User: This 93-residue minibinder is designed against a GNAT family N-acetyltransferase from Paenibacillus.

Target: MQIQNENGRFFVANDGKDLAEITYSLDKEAGELVIDHTRVSEELRGQGTGQELVRAVVDKARNENLKIVPVCSYAAHQFEKHPEYKDVLSGNTGGRA

Starting binder: GPLTEAEAERRRAVAYIVSRARRLRRRVGLPESPRFERALRRFRDALLRVPPRDEEGFLRAADDFRRDAGGLISPEALERIVDLALRILRRIQ

This is the structural model for those sequences.
Amino acid sequence: MQIQNENGRFFVANDGKDLAEITYSLDKEAGELVIDHTRVSEELRGQGTGQELVRAVVDKARNENLKIVPVCSYAAHQFEKHPEYKDVLSGNTGGRA
Amino acid sequence: GPLTEAEAERRRAVAYIVSRARRLRRRVGLPESPRFERALRRFRDALLRVPPRDEEGFLRAADDFRRDAGGLISPEALERIVDLALRILRRIQ
Repeated sequence: MQIQNENGRFFVANDGKDLAEITYSLDKEAGELVIDHTRVSEELRGQGTGQELVRAVVDKARNENLKIVPVCSYAAHQFEKHPEYKDVLSGNTGGRA
Repeated sequence: GPLTEAEAERRRAVAYIVSRARRLRRRVGLPESPRFERALRRFRDALLRVPPRDEEGFLRAADDFRRDAGGLISPEALERIVDLALRILRRIQ
């Protein structure tokens, strides 16, 4: 199944049914993509789809010279697990108290 | 006890909102202001206390911030901060 992009999200669909998505909003003045939601249906669990969706946002940020603010927990954990994503991690995240 | 995932998400969102508000004020050339920092701390704390999906609570926090930060930043910049806060917090809940 192929990842598609539209309207502030990347998603996977099959037979017209959305099976997974990651949503973000562009803060254009700050040059930041804020990831606010990630969902993977039970049908796709265990197939790495969530990791592919985060990677798609990372690729977009690299191509457009943007930084990512991973607000949703799934994305935040992916950035902790993947030090190679550090080049697009915003220094303005909420990780500090 | 440890934070739930929802609580952690809200904390990250609120920290971003506060950081963005500081950067927005700095970009419009205003000098450092301990009074503005106090207003931001109050806003942060209020946003963390509002229950999920309590729209009235978020709007009251925004009104309090407008009062606290009035005269310390332009009305236009103030509304941009409030709009950012509401947009992000609605999306995570």

How does it sit?

Model: Every structure and outcome here is a computational prediction, not a measurement. The binder mainly uses helices 1 and 4. On helix 1, Glu9 and Arg12 hydrogen-bond to the target's Val71–Ser73 stretch, while Tyr16, Arg20 and Arg23 meet an acidic patch formed by target Asp27, Glu29 and Glu32. On helix 4, Arg80 and Arg91 form salt bridges with target Glu29 and Asp36. This design is our first incumbent, the best so far, against which a variant is judged.

User: Binder Ala15 touches target Gly94, Tyr16 hydrogen-bonds to target Asp27 and Glu32, and Ile92 rests on target Asp36. Is mutating alanine 15 and tyrosine 16 to phenylalanine, with isoleucine 92 to leucine, an upgrade?

Model: No, it's a large predicted downgrade, with no reliable binding pose. Losing the tyrosine hydroxyl or crowding the target's glycine loop could be responsible, but the mutations aren't separated.

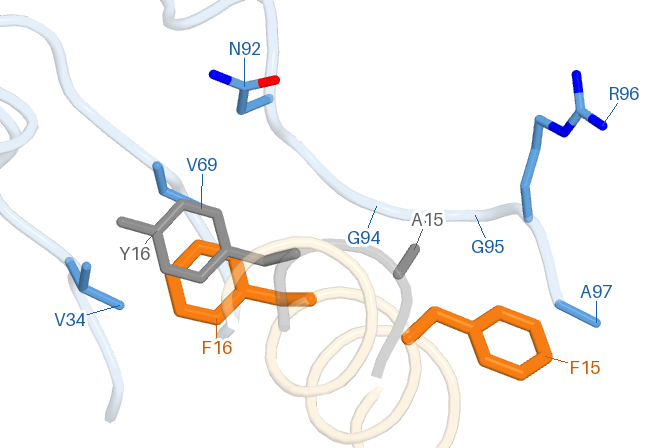
Tyrosine 16 and alanine 15 to phenylalanine near target Val34, Val69 and Gly94, with old side chains gray, new ones orange and target residues blue. Here and below, any dashes link polar atoms that lie close in one sampled model; some don't hold up in repeat predictions, and the text doesn't count them.

User: Take glutamate 9 to aspartate, leucine 89 to methionine and arginine 91 to asparagine. Glu9 contacts target Cys72 and Ser73, Leu89 has no steady partner, and Arg91 pairs with target Asp36. Stronger or weaker?

Model: Stronger, by prediction, so this becomes the incumbent. Asp9 keeps the hydrogen bonds to target Ser73, and Met89 stays off the interface. Asn91 hydrogen-bonds to target Ser25 and Asp36 and packs against target Thr23. A short amide may suit that polar strand surface, though credit can't yet be assigned.

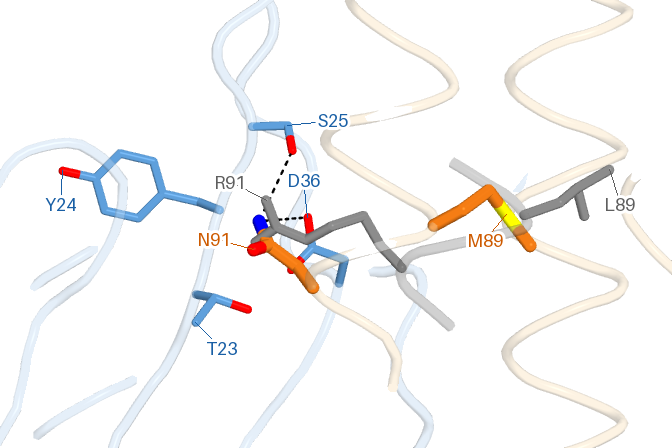
Arginine 91 to asparagine and leucine 89 to methionine, with target Thr23, Ser25 and Asp36.

User: Evaluate leucine 24 to valine, arginine 80 to glutamate and glutamine 93 to arginine. Leu24 grazes target Glu29, Arg80 packs against it, and Gln93 brushes target His37.

Model: A worse binder, as modelled. Arg93 reaches target His37, but Val24 loses contact, Glu80 puts a negative charge beside target Glu29, and binder Arg20 loses its salt bridge there. Repulsion is a plausible contributor.

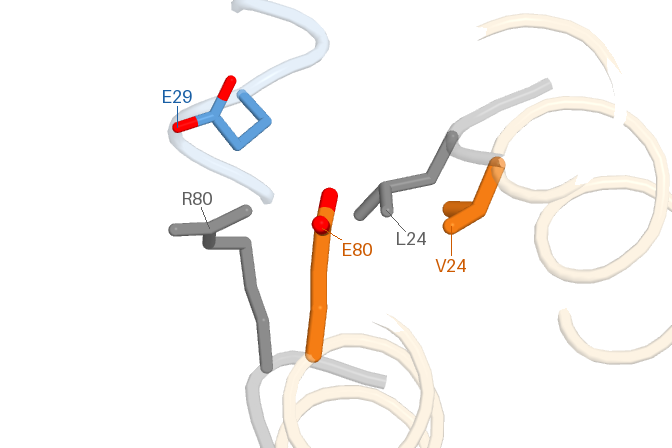
Arginine 80 to glutamate and leucine 24 to valine beside target Glu29.

User: Binder Arg12 hydrogen-bonds to the backbone of target Val71, Ile88 lies on target Val34, and Gln93 skims target His37. Do arginine 12 to methionine, isoleucine 88 to serine and glutamine 93 to aspartate favour binding?

Model: They strongly disfavour it in the prediction, leaving no credible pose. Methionine can't replace arginine's hydrogen bond, and serine offers little hydrophobic surface. Either might matter.

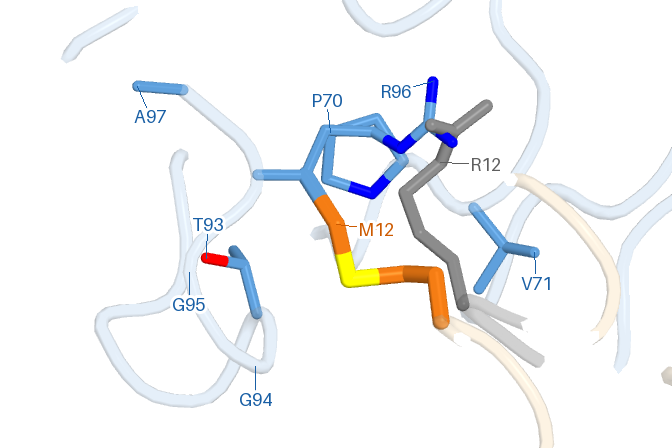
Arginine 12 to methionine near target Val71 and Gly94.

User: Binder Arg20 forms salt bridges with target Asp27 and Glu29. Which direction does binding move with arginine 20 to histidine?

Model: Nowhere; predicted binding stays about flat, and the incumbent stands. His20 keeps a hydrogen bond to target Asp27, while binder Tyr16 and Asn91 each lose one. The contacts don't explain why this costs so little.

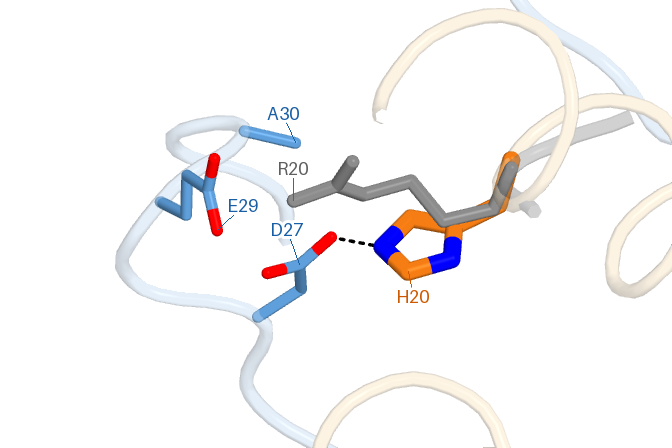
Arginine 20 to histidine beside target Asp27, Glu29 and Ala30.

User: Is arginine 23 to phenylalanine with isoleucine 92 to tyrosine an upgrade? Arg23 pairs with target Glu32 and touches target Asn92, while binder Ile92 sits against target Asp36.

Model: No, a steep computed downgrade, without a dependable pose. Both mutations bring bulky rings to acidic surroundings, and one removes a salt bridge, so the blame could lie with either.

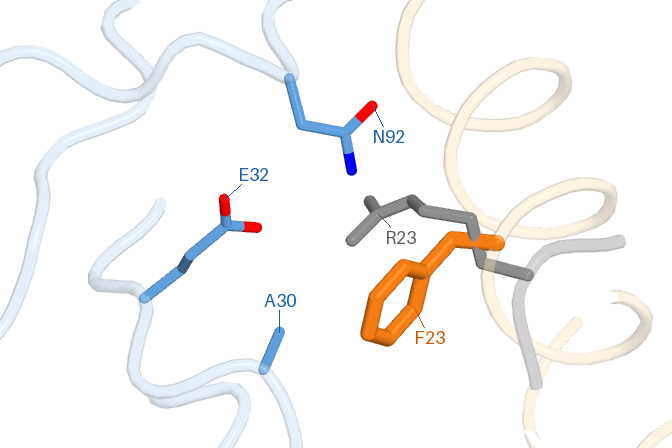
Arginine 23 to phenylalanine near target Ala30, Glu32 and Asn92.

User: Suppose we mutate glutamate 5 to aspartate, leucine 59 to arginine and arginine 80 to asparagine. Glu5 grazes target Ser73, Leu59 has no partner, and Arg80 leans on target Glu29. Stronger or weaker?

Model: Neither; it's predicted to be comparable and isn't kept. Asp5 packs against target Ser73, while Arg59 and Asn80 make no lasting contact. Arginine at 80 seems dispensable, unless another mutation compensates.

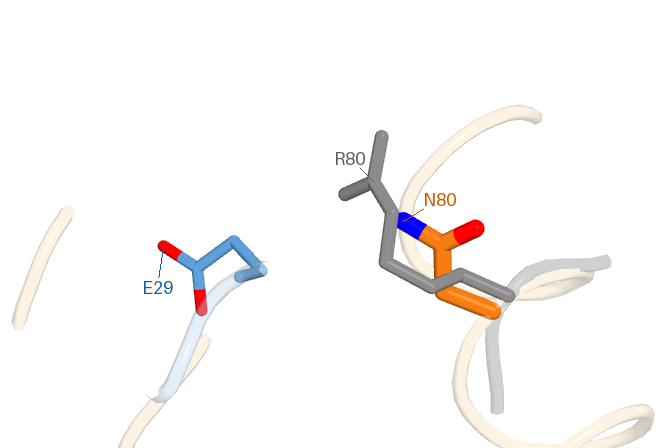
Arginine 80 to asparagine near target Glu29.

User: Evaluate arginine 80 to serine with isoleucine 88 to methionine, where the old residues touch target Glu29 and Val34 respectively.

Model: A worse binder, computationally. Ser80 loses contact, Met88 reaches target Val71 as well as Val34, and binder Leu84 comes off target Asp27. Since losing Arg80 was tolerated before, flexible methionine may fit less well than branched isoleucine, though that isn't isolated.

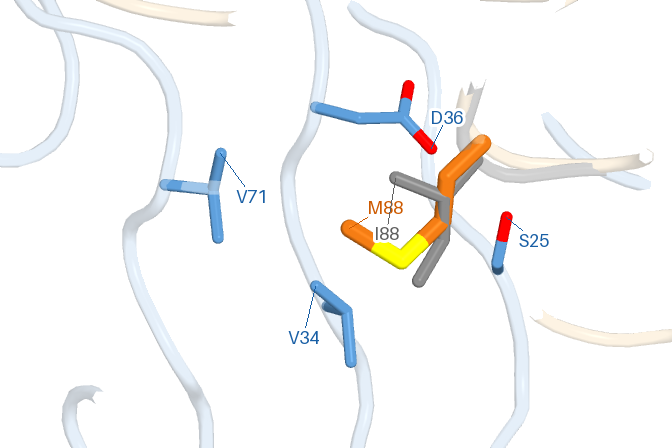
Isoleucine 88 to methionine near target Val34 and Val71.

User: Binder Asp9 touches target Cys72 and hydrogen-bonds to target Ser73. Does aspartate 9 back to glutamate favour binding?

Model: The prediction disfavours it. Glu9 keeps those bonds and binder Glu5 regains one to target Ser73, but binder Leu84 leaves target Asp27. Perhaps the shorter aspartate lets both helices seat together. Alone, this mutation shows that aspartate is preferred.

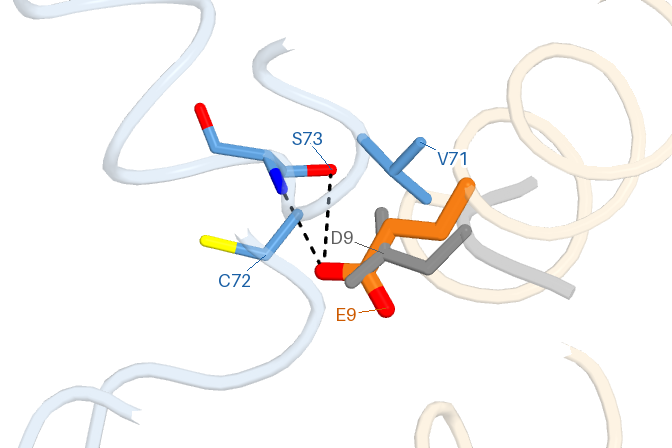
Aspartate 9 to glutamate beside target Cys72 and Ser73.

User: Which way does binding move with arginine 80 to tyrosine and asparagine 91 to valine? Arg80 rests on target Glu29, and Asn91 hydrogen-bonds to target Ser25 and Asp36.

Model: Upward, as predicted, giving a new incumbent. Tyr80 packs on target Glu29 and hydrogen-bonds to target Asp27 and the backbone of Lys28 and Glu29. Val91 merely touches target Asp36. The tyrosine's bonds look the likelier source of the gain, but the mutations come together.

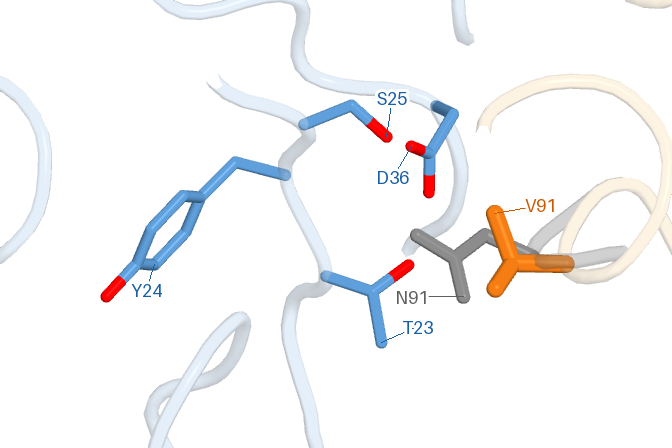
Asparagine 91 to valine near target Thr23, Ser25 and Asp36.

User: Is aspartate 9 to histidine, with alanine 15 to lysine and isoleucine 92 to leucine, an upgrade? The old residues meet target Cys72 and Ser73, Gly94, and Asp36 respectively.

Model: No, a large modelled downgrade. His9 keeps the bond to target Ser73's backbone but loses the one to its side chain. Lys15 only skims the target's terminal loop, and Leu92 still touches target Asp36. The helix 1 mutations seem the likelier cause.

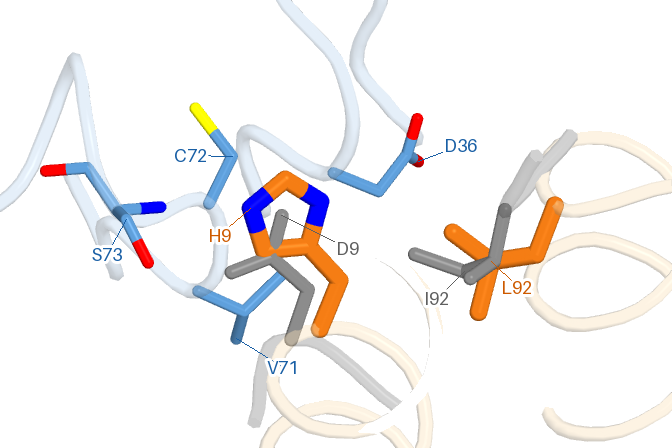
Aspartate 9 to histidine and isoleucine 92 to leucine, with target Cys72, Ser73 and Asp36.

User: Binder Arg12 hydrogen-bonds to target Ser73 and the Val71 backbone. With arginine 12 to aspartate, is the binder stronger or weaker?

Model: Much weaker, by prediction. Asp12 hardly reaches target Val71, both bonds vanish, and binder Ile92 leaves target Asp36. This site apparently needs a long hydrogen-bond donor.

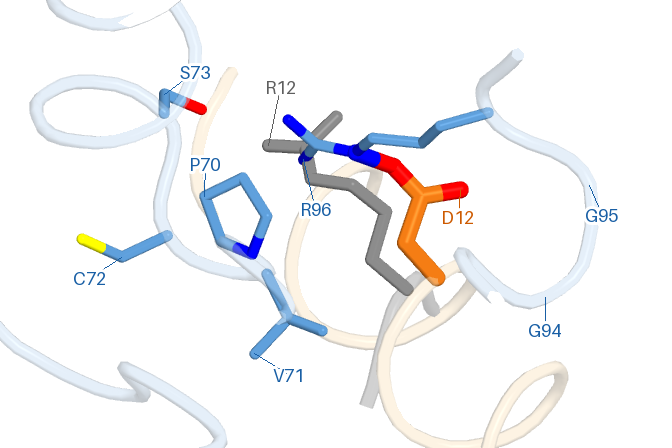
Arginine 12 to aspartate near target Val71, Cys72 and Ser73.

User: Evaluate arginine 35 to glutamine, tyrosine 80 to arginine and leucine 84 to threonine. Arg35 has no partner, Tyr80 bonds to target Asp27 through Glu29, and Leu84 covers target Asp27.

Model: A far worse binder, as computed. Arg80 forms a salt bridge with target Glu29, but Gln35 and Thr84 make no steady contact, and binder Ile88 leaves target Val34. One charge pair probably can't replace the lost bonds and packing along helix 4.

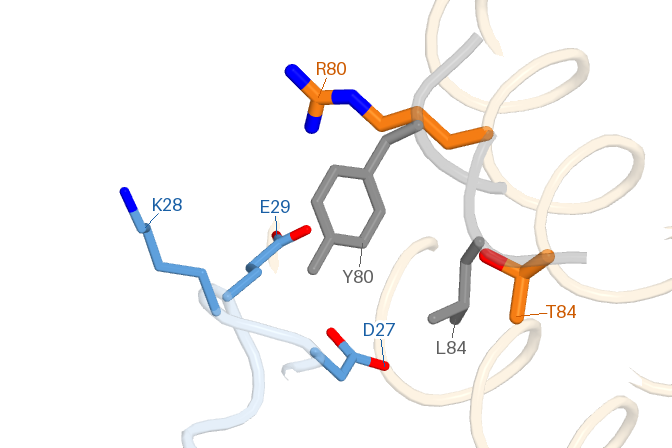
Tyrosine 80 to arginine and leucine 84 to threonine beside target Asp27, Lys28 and Glu29.

User: Binder Leu24 packs against target Glu29, and Arg87 hydrogen-bonds to the backbone of target Leu26. Do leucine 24 to phenylalanine and arginine 87 to aspartate favour binding?

Model: They're predicted to disfavour it sharply. Phe24 only grazes target Glu29, and Asp87 only grazes target Ser25. Losing a backbone bond while adding negative charge near an acidic surface may explain it.

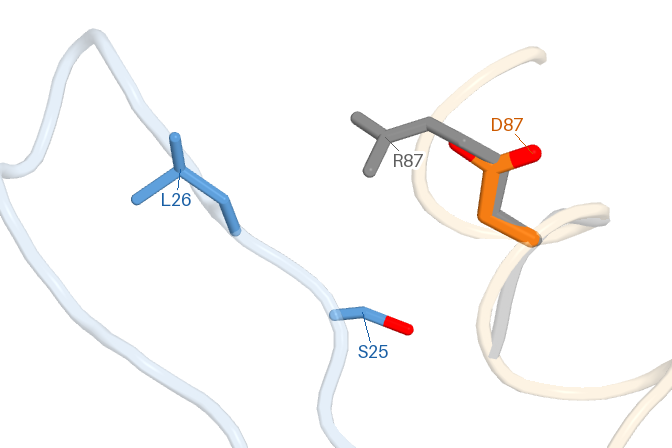
Arginine 87 to aspartate near target Ser25 and Leu26.

User: Binder Val91 touches target Asp36. Where does binding go with valine 91 to asparagine?

Model: Upward in the prediction, and this becomes the incumbent. Asn91 regains its hydrogen bonds to target Ser25 and Asp36 and its packing on Thr23, which valine didn't provide. This also implies that Tyr80 drove the earlier gain despite the valine.

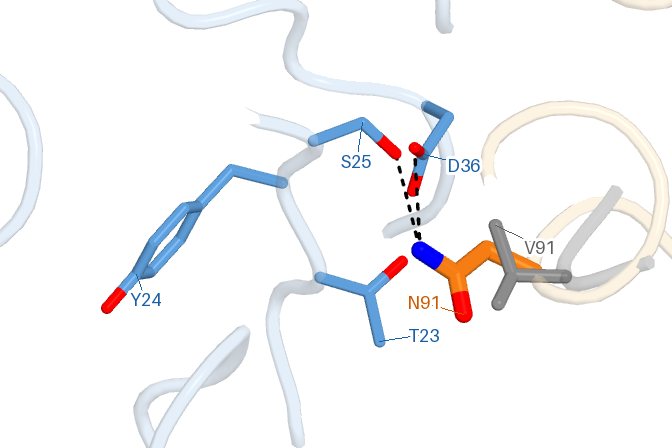
Valine 91 to asparagine beside target Thr23, Ser25 and Asp36.

User: Asp9 bonds to target Ser73, Arg22 brushes target Ala97, and Leu84 lies on target Asp27. Is aspartate 9 to leucine, with arginine 22 to isoleucine and leucine 84 to tyrosine, an upgrade?

Model: No, a severe predicted downgrade, with no trustworthy pose. Leucine's side chain can't hydrogen-bond to target Ser73, and tyrosine might crowd target Asp27, but neither effect is isolated.

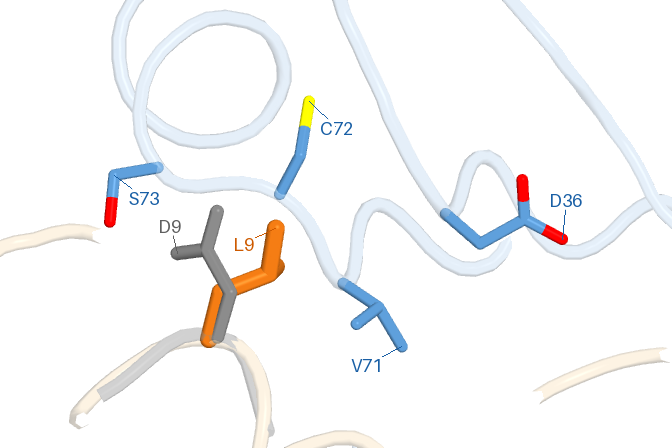
Aspartate 9 to leucine, laid onto the earlier design's pose, near target Cys72 and Ser73.

User: Consider arginine 12 to leucine, serine 19 to aspartate and arginine 20 to leucine. Arg12 bonds to target Val71 and Ser73, Ser19 skims target Arg96, and Arg20 pairs with target Asp27 and Glu29. Stronger or weaker?

Model: Far weaker, as modelled. Both leucines make only glancing contact, and Asp19 has no steady partner. Binder Arg23 picks up target Asp27, apparently too little compensation. The result fits the earlier sensitivity at position 12.

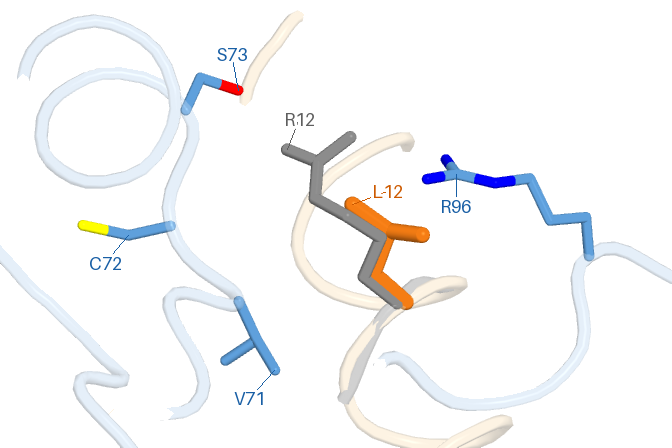
Arginine 12 to leucine near target Val71, Ser73 and Arg96.

User: Evaluate alanine 15 to threonine, where the alanine rests on target Gly94.

Model: Predicted to be equivalent, so alanine stays. Thr15 touches target Gly94 and Gly95, suggesting room for a small side chain but little to gain.

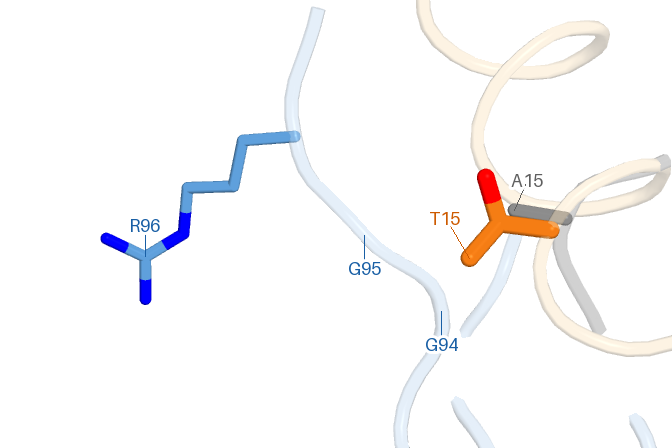
Alanine 15 to threonine beside target Gly94 and Gly95.

User: Which design is best overall?

Model: The one carrying glutamate 9 to aspartate, arginine 80 to tyrosine, leucine 89 to methionine and arginine 91 to asparagine. It is predicted to bind far better than the start, with a confidently modelled interface. Met89 has no demonstrated role.

Final binder: GPLTEAEADRRRAVAYIVSRARRLRRRVGLPESPRFERALRRFRDALLRVPPRDEEGFLRAADDFRRDAGGLISPEALEYIVDLALRIMRNIQ

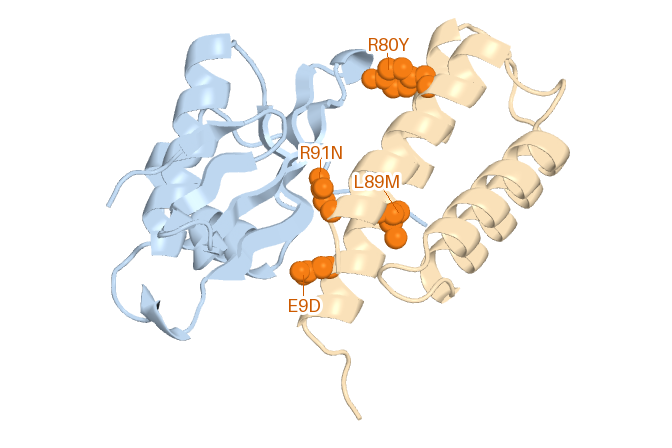
The final complex, with the target pale blue, the binder pale orange and side chains that differ from the start as orange spheres.

User: What does this target want from a binder?

Model: The predictions favour hydrogen-bonding side chains of the right reach. On the binder's helix 1, that means a short aspartate at 9 and a long arginine at 12, both engaging the target's Val71–Ser73 stretch. On helix 4, they favour tyrosine at 80 for target Asp27 through Glu29, and asparagine at 91 for target Ser25 and Asp36.

Binder Tyr16, Arg23 and Arg87, and the hydrophobic Leu84, Ile88 and Ile92, look worth keeping, though they change only alongside other mutations. Position 20 tolerates arginine or histidine, and position 15 alanine or threonine. The predictions argue against acids at 12, 80 or 87, large residues at 15, and swapping the hydrogen-bonding side chains for purely hydrophobic ones.